Reshaping a nanobody against a DUF5943 protein

The starting design is a 114-residue nanobody directed at a DUF5943 domain-containing protein from Actinomycetes. All structures and binding outcomes here are predicted by computer, and none comes from an experiment.

Target sequence: MQNDGTRAELPVPVEVEDNTGRWMVDGLPMVLVPQHLITNSLAALEDRLGAESMEVFRASGNRSARQWCAHESARLDLSGAAVLRHYLDRLSRRGWGQFTIDEFDEETGHCRIRVAHSALISGRDVARSCYVFEGWLQGALEFIGPTLTNSSPLTIQETHCAINGDEACVFASN

Starting nanobody: QVQLVESGGGLVQAGGSLRLSCAASGSLSNILLMGWYRQAPGKQRELVAAIDNFGYPVYADSVKGRFTLSRDNAKNTVYLQMNSLKPEDTAVYYCNVKKKKSYWGQGTQVTVSS

Modelled complex:
């Protein structure tokens, strides 16, 4: 798999419950939905609630990412950078975009992460969707924080958004 | 080094409850997770529940809704409240503290009779 904007090569393993038809991926119940269900829903909430919707999604995404990372860290006995790499790999395989680590300091957690072909900006105005991935990436970084040698708090933010001509959205820590 | 002391295991009838405790001591900075795993005879050790240092618990699907993990930060102790116990919950339960590597307790036997 190429690191620079490549598509996911394989989907994640899916287990299907015989009696219910429920899809289970990495121990979580999942559904397959078109991207526009998500992007239209975000746009509608932004129109109704404005900036409050963005902060709600940023915060809830942070919590969800922390819970996912904690579960996988415990299940697979992973820590530090291995958890982050696993999380980004699974996000990529689940179709959210092609997540690539451009830079990651394994001692401090300082990083730059690129997302090509983001599901959240495909076919729409992009500026308002970055907060979802910011929340997820922030949660993952906060989860691995105790295993890093630099205890300074990290904040990750989108520094470049791929509208009209760029391959990727870029998220960087402070 | 981290030392872990488990307590609270035993024999209980199906439908009953038990509460496990794990007290941690030693080098307790930079903890990623604290929690419980279990291992039944002939099976691999599996996650039961874990909680991070922000208090967000995660549970194995088989115990959700029946088991509750909590933490007392002042005592560096985690508790596993196990309700509605089933014979398939029978296992040795191990306390775990995860930093850069995992530290394990000696285990406490939980036996659920039908």
């Amino acid at each position: 798999m190429q690191n620079d904007g490549t598509r996911a090569e394989l989907p994640v393993p899916v287990e299907v419950e015989d009696n219910t038809g429920r899809w289970m991926v990495d121990g979580l119940p999942m559904v397959l939905v078109p991207q526009h269900l998500i992007t239209n829903s975000l746009a509608a909430l932004e129109d109704r609630l404005g900036a409050e919707s963005m902060e709600v999604f940023r915060a809830s995404g942070n919590r969800s990412a922390r819970q996912w990372c904690a579960h996988e860290s415990a299940r697979l006995d992973l820590s530090g950078a291995a958890v982050l790499r696993h999380y980004l790999d699974r996000l990529s395989r689940r179709g959210w975009g092609q997540f690539t680590i451009d830079e990651f300091d394994e001692e401090t957690g300082h990083c730059r992460i690129r997302v090509a072909h983001s599901a959240l900006i495909s076919g729409r105005d992009v500026a308002r969707s970055c907060y979802v991935f910011e929340g997820w990436l922030q949660g993952a970084l906060e989860f691995i924080g105790p295993t890093l040698t630099n205890s300074s708090p990290l904040t990750i933010q989108e520094t470049h958004c791929a509208i009209n001509g760029d391959e990727a959205c870029v998220f960087a820590s402070n | 080094q981290v030392q872990l002391v488990e307590s609270g295991g035993g024999l209980v009838q199906a439908g009953g409850s038990l509460r496990l405790s794990c007290a941690a001591s030693g080098s307790l900075s930079n903890i990623l997770l604290m929690g419980w795993y279990r291992q039944a005879p002939g099976k691999q050790r599996e996650l039961v529940a874990a909680i991070d240092n922000f208090g967000y618990p995660v549970y194995a699907d088989s115990v959700k809704g029946r088991f509750t993990l909590s933490r007392d930060n002042a005592k560096n102790t985690v508790y596993l409240q196990m309700n509605s116990l089933k014979p398939e919950d029978t296992a040795v339960y191990y306390c775990n503290v995860k930093k850069k590597k995992s530290y394990w307790g000696q285990g406490t036997q939980v036996t659920v009779s039908s």

Residues are numbered sequentially along each chain, not by an antibody scheme. The nanobody lies across two helical stretches of the target and a loop. From CDR1, Leu32 and Leu33 meet a largely nonpolar patch around the target's Phe143. CDR2 rests along the helix carrying Arg66, Ala70 and His71, while framework residues Tyr37 and Leu47 contact the target's Ala74. CDR3 reaches the loop from Asp77 to Ser79.

Each mutant is compared with the parent sequence, meaning the best design so far.

1. F54V outperforms the starting design in silico. This CDR2 position packs against the target's Arg66 whether it holds the large aromatic ring or the small branched valine, so the contacts leave the gain unexplained. Val54 is carried forward.

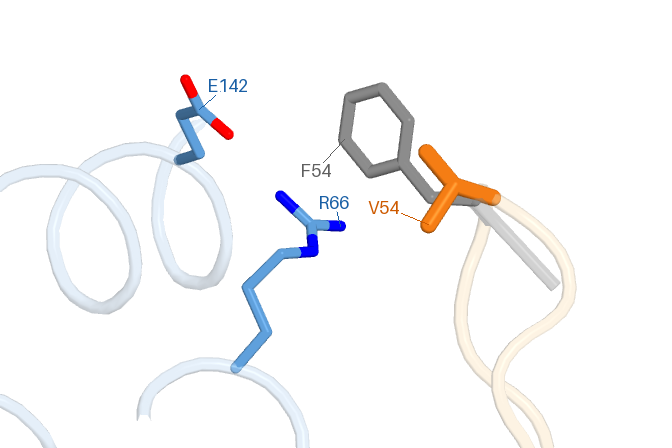
F54V beside the target's Arg66 and Glu142, with the old side chain in gray, the new one in orange and target residues in blue. Each close-up shows one of several predicted models, with close polar atoms joined by dashes; the discussion ignores those that don't recur across predictions.

2. Y59F with S102G underperforms by a wide margin in silico, and both are dropped. In the parent sequence, Tyr59 of CDR2 has no lasting contact with the target, while Ser102 of CDR3 hydrogen-bonds to the target's Asp77. The mutant cannot be placed reliably. Glycine lacks the hydroxyl for that bond, a plausible cost, though the two substitutions cannot be separated.

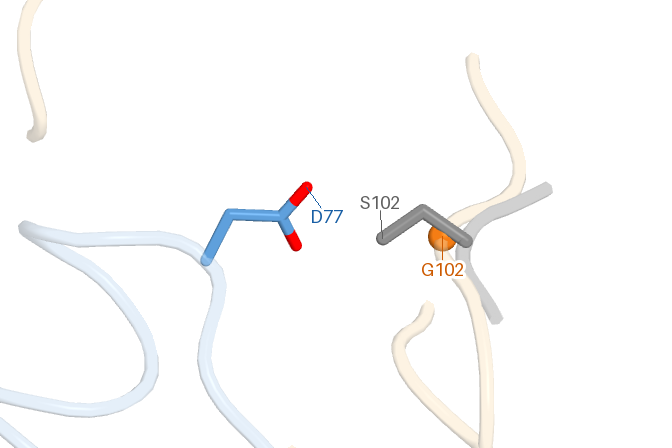
S102G next to the target's Asp77.

3. Combining L32F and K100L gives a mutant that underperforms in silico and is set aside. The binder's Leu32 normally nestles among the target's Ser79, Phe143, Ile144, Pro146 and Thr147, while Lys100 touches Thr147 and bonds to Ser79 through its backbone. The mutant's binding position is uncertain. A rigid ring may crowd the CDR1 site, but the change in CDR3 could equally be responsible.

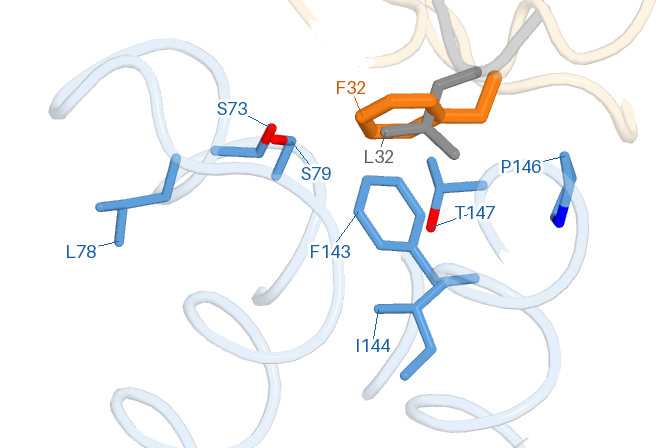
L32F among target residues including Ser79, Phe143, Ile144, Pro146 and Thr147.

4. On its own, S102T underperforms the parent sequence in silico, so serine stays. Threonine preserves the hydrogen bond to the target's Asp77, yet the target's Ser79 loses both its packing with Leu32 and its bond to the Lys100 backbone. The added methyl group may nudge CDR3 enough to disturb neighboring contacts.

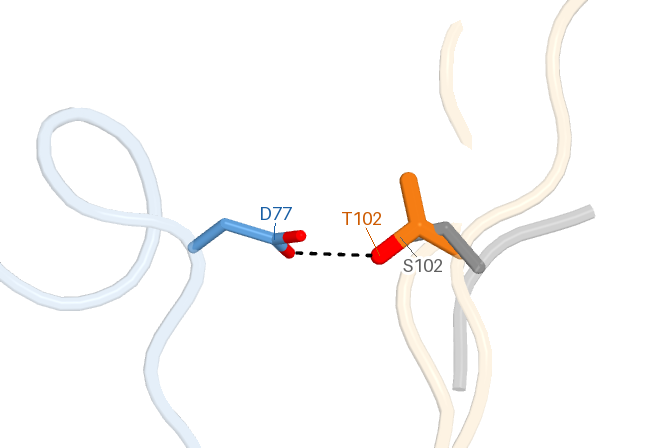
S102T and the target's Asp77.

5. The pair L33H and Y56F underperforms badly in silico and is discarded. Leu33 had covered the target's Ala70, Ala74 and Phe143, and Tyr56 had leaned on its Arg63 and Arg66. No dependable pose emerges for the mutant. Burying a polar histidine against such a greasy surface could be costly, although Tyr56 loses its hydroxyl at the same time.

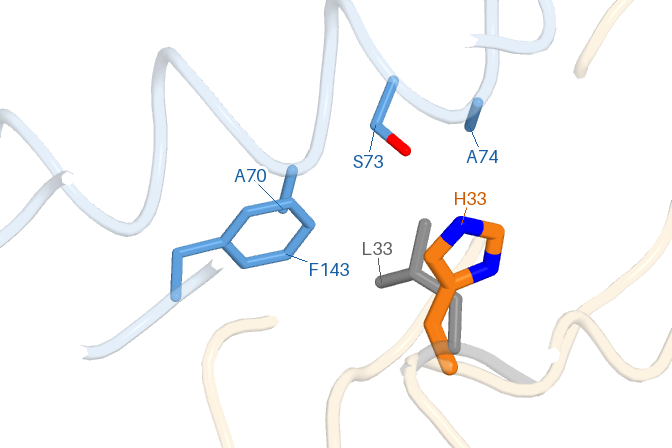
L33H, with the mutant laid onto the parent's pose, near the target's Ala70, Ser73, Ala74 and Phe143.

6. V58I performs on a par with the parent sequence in silico. Like valine, isoleucine at this CDR2 position packs against the target's Gln67, Ala70 and His71. The extra carbon seems to fit without finding a new partner, and valine is retained.

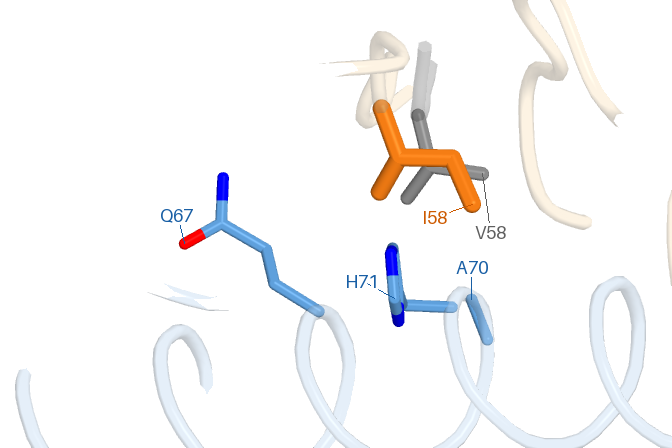
V58I against the target's Gln67, Ala70 and His71.

7. With V58T, the mutant underperforms in silico and is not kept. Valine's seat on the target's Gln67, Ala70 and His71 gives way to an uncertain pose. Threonine has nearly the same shape but trades a methyl for a hydroxyl. Since isoleucine is tolerated, polarity is the likely problem.

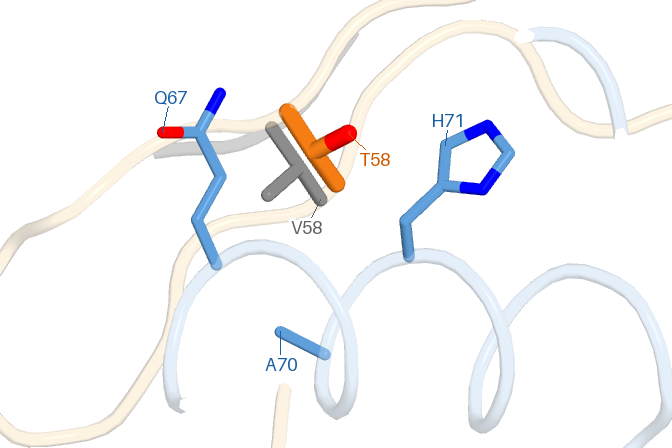
V58T by the target's Gln67, Ala70 and His71.

8. Together, L32I and V54E outperform the parent sequence in silico, and both are carried forward. Ile32 holds on to the target's Phe143, Pro146 and Thr147 but lets go of Ser79 and Ile144. Glu54 packs on the target's Arg66, as valine did, and adds a salt bridge to it. Meanwhile, the binder's Asp52 loses its own bridge to Arg66, Tyr56 leaves that arginine, and Lys98 stops packing on the target's Asp77. The relocated charge pair may be better placed, but either substitution could supply the gain.

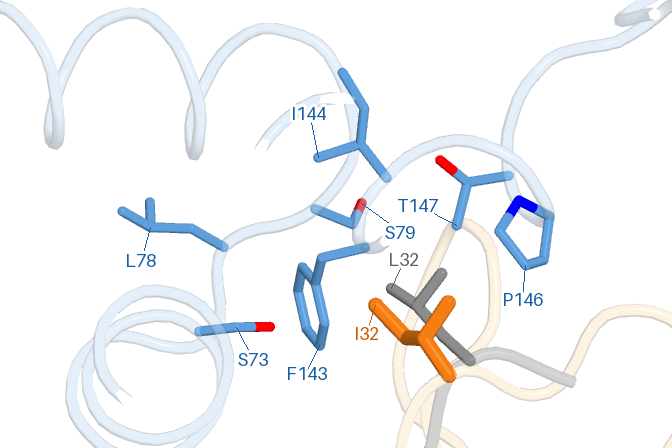
L32I amid target residues including Ser79, Phe143, Ile144, Pro146 and Thr147.

9. N53H with E54F outperforms in silico and becomes the parent sequence. Asn53 had hydrogen-bonded to the target's Arg66; His53 instead bonds to the backbone of Glu142 and Phe143 and packs on Phe143 and Pro146. Phe54 gives up the salt bridge but spreads across the target's Arg66, Glu142 and Phe143. Elsewhere, Ile32 and the Lys99 backbone pick up the target's Ser79, Asp52 replaces Leu33 on Ala70, and Tyr56 leaves Arg63. The two rings appear to work together in anchoring CDR2 to the Phe143 helix, which could explain why phenylalanine serves better here than it did beside Asn53.

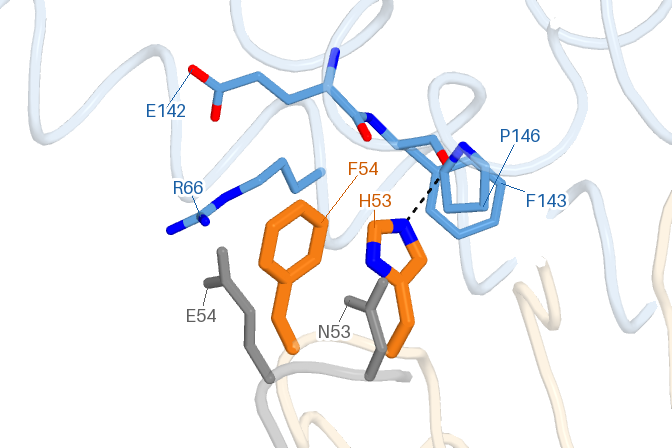
N53H and E54F with the target's Arg66, Glu142, Phe143 and Pro146.

10. Y56F plus V58I makes no appreciable difference in silico, and neither is adopted. Either ring at position 56 rests on the target's Gln67, and either aliphatic side chain at 58 meets Ala70 and His71. The tyrosine hydroxyl looks dispensable here. That points toward L33H as the trouble in mutant 5, although the parent has changed since then.

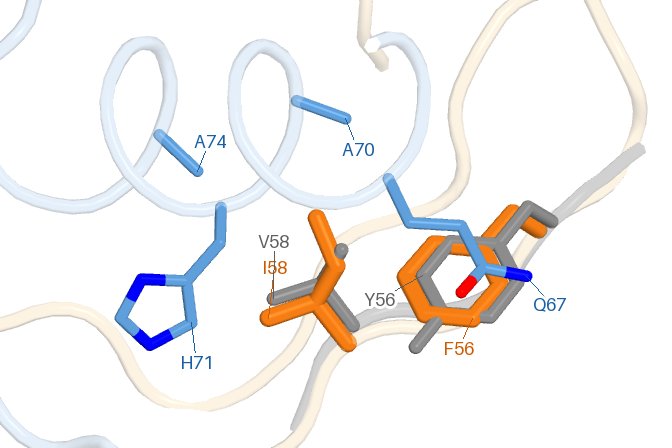
V58I and Y56F along the target's Gln67, Ala70, His71 and Ala74.

11. The mutant carrying D52G and F54L underperforms severely in silico and goes no further. Glycine loses the contact Asp52 made with the target's Ala70, while Leu54 still reaches Arg66 and Glu142 but misses Phe143. Thinner packing and a more flexible CDR2 could both contribute.

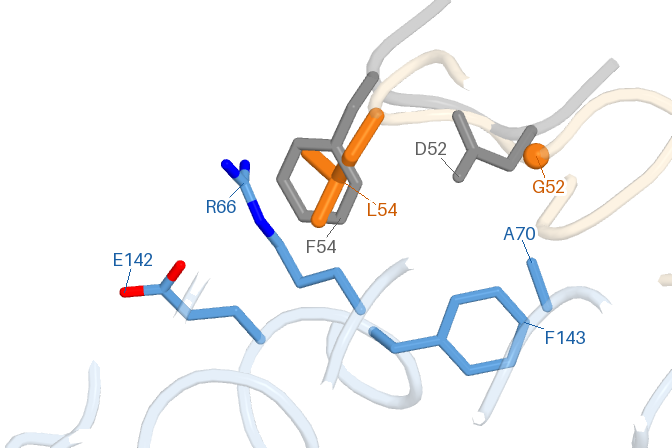
F54L and D52G near the target's Arg66, Ala70, Glu142 and Phe143.

12. Pairing V58I with K99R leaves performance in silico about level, so the parent sequence stands. Position 58 again packs on the target's Ala70 and His71. In CDR3, Arg99 makes the same backbone hydrogen bond to the target's Ser79 as lysine did, and such a bond need not depend on which basic side chain is present.

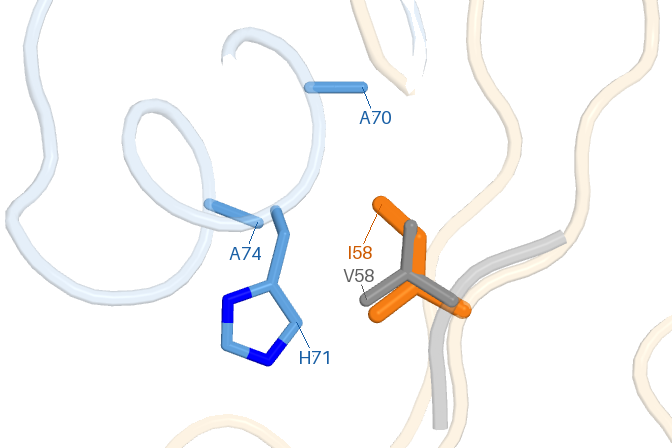
V58I beside the target's Ala70, His71 and Ala74.

13. L33V roughly matches the parent sequence in silico and is not taken up. The shorter valine keeps the target's Phe143 but no longer reaches Ser73 or Ala74. The binder's Phe54 also slips off Phe143, while Asp52 gains it, Tyr56 meets the target's Ala70, and Lys98 packs on Asp77. This reshuffling may offset the lost contacts.

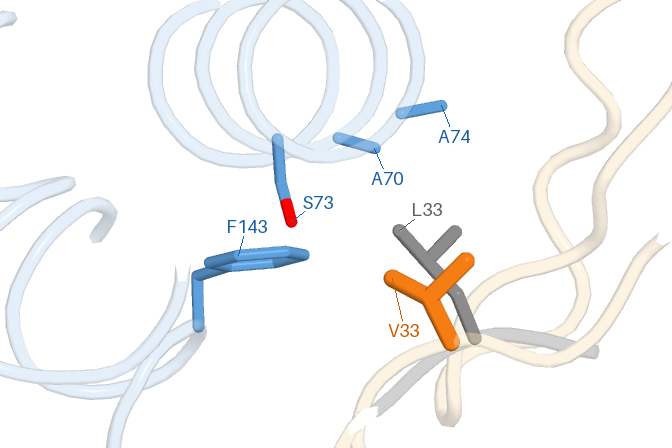
L33V facing the target's Ala70, Ser73, Ala74 and Phe143.

14. F54I underperforms heavily in silico, and phenylalanine remains. Isoleucine touches only the target's Arg66, abandoning Glu142 and Phe143. The binder's Asp52 moves from Ala70 to Phe143, Leu33 and Tyr56 regain Ala70 and Arg63 respectively, and the Lys99 backbone bond to Ser79 disappears. This lone substitution shows that the ring matters in the current design. Valine beat phenylalanine in mutant 1, so the preference probably depends on the surroundings, perhaps on His53.

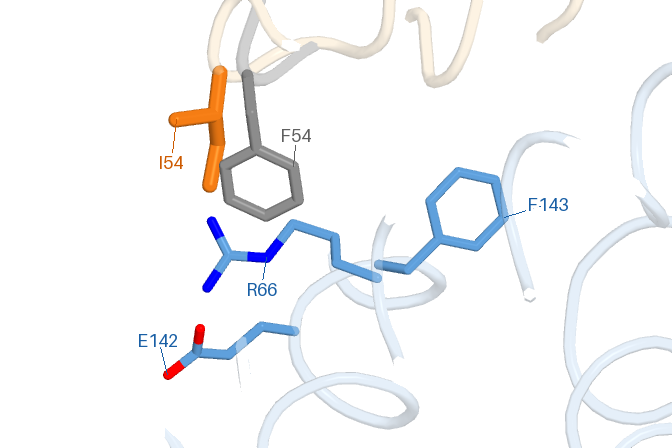
F54I with the target's Arg66, Glu142 and Phe143.

15. N30R comes out about even with the parent sequence in silico and is left behind. The CDR1 arginine keeps asparagine's packing on the target's Pro146 and adds hydrogen bonds to the backbone of Pro146, Leu148 and Thr149. The binder's Lys98 also picks up Ser79. The cost of stripping water from a long, flexible side chain and fixing it in place may cancel these gains.

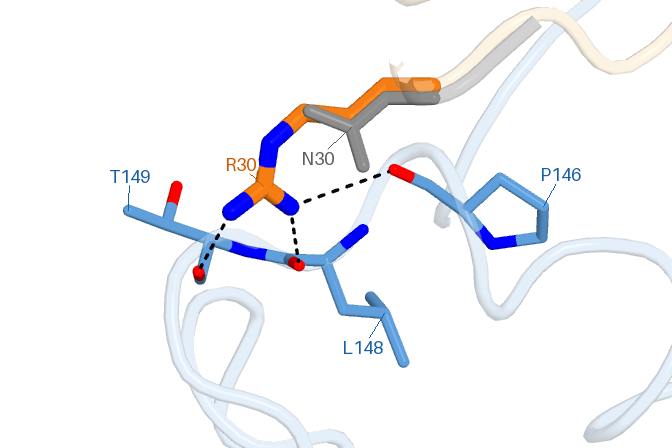
N30R near the target's Pro146, Leu148 and Thr149.

16. For K101T, performance in silico is essentially unchanged, and lysine stays. Both side chains merely graze the target's Ser79, though the binder's Lys98 gains packing there. This CDR3 position seems too peripheral to matter much.

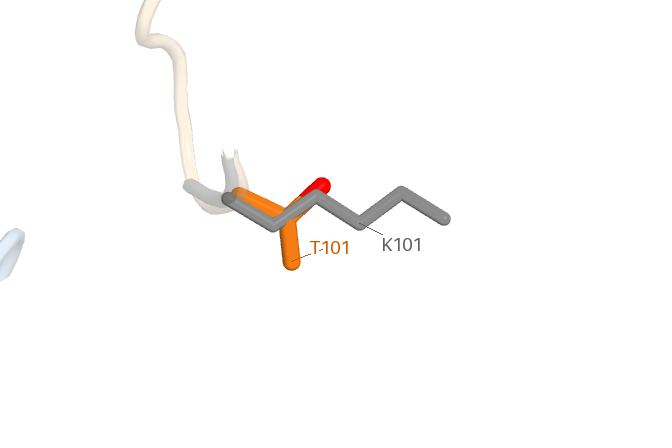
K101T, with no target residue close enough to be drawn.

The best design overall is mutant 9, which far outperforms the start in silico and has a confidently predicted interface. Because position 54 returns to phenylalanine, it differs from the start only by L32I and N53H.

Final nanobody: QVQLVESGGGLVQAGGSLRLSCAASGSLSNIILMGWYRQAPGKQRELVAAIDHFGYPVYADSVKGRFTLSRDNAKNTVYLQMNSLKPEDTAVYYCNVKKKKSYWGQGTQVTVSS

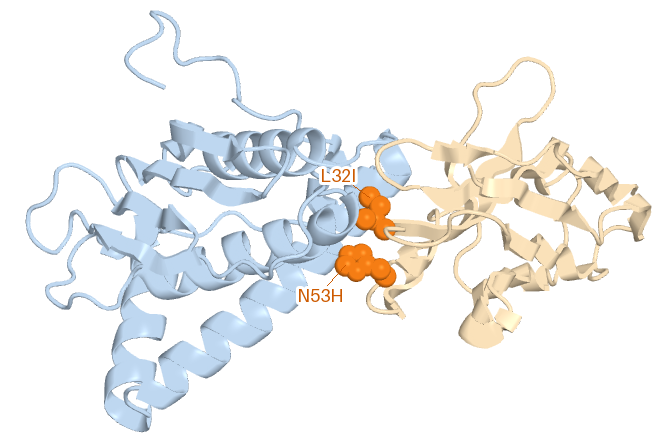
The final complex, with the target in pale blue, the binder in pale orange and side chains that differ from the start as orange spheres.

The predictions favor a binder that closes around the target's Phe143. That means aliphatic side chains at binder positions 32 and 33, a histidine at 53 that can both pack and bond to the target's backbone, and a phenylalanine beside it spanning Arg66, Glu142 and Phe143. Along the target's Gln67 to His71 stretch, they favor a nonpolar residue at 58 and accept tyrosine or phenylalanine at 56. At the target's loop, the preferred design uses Lys98 and Ser102 to hold Asp77, with a CDR3 backbone bond to Ser79.

The clearest substitutions to avoid are threonine at 58 or 102, and isoleucine at 54 once His53 is present. Phenylalanine at 32, histidine at 33, leucine at 54 and glycine at 52 or 102 are also suspect, though each appears only in a double mutant. Extra hydrogen bonds at the rim, as from position 30, bring no clear gain in predicted binding.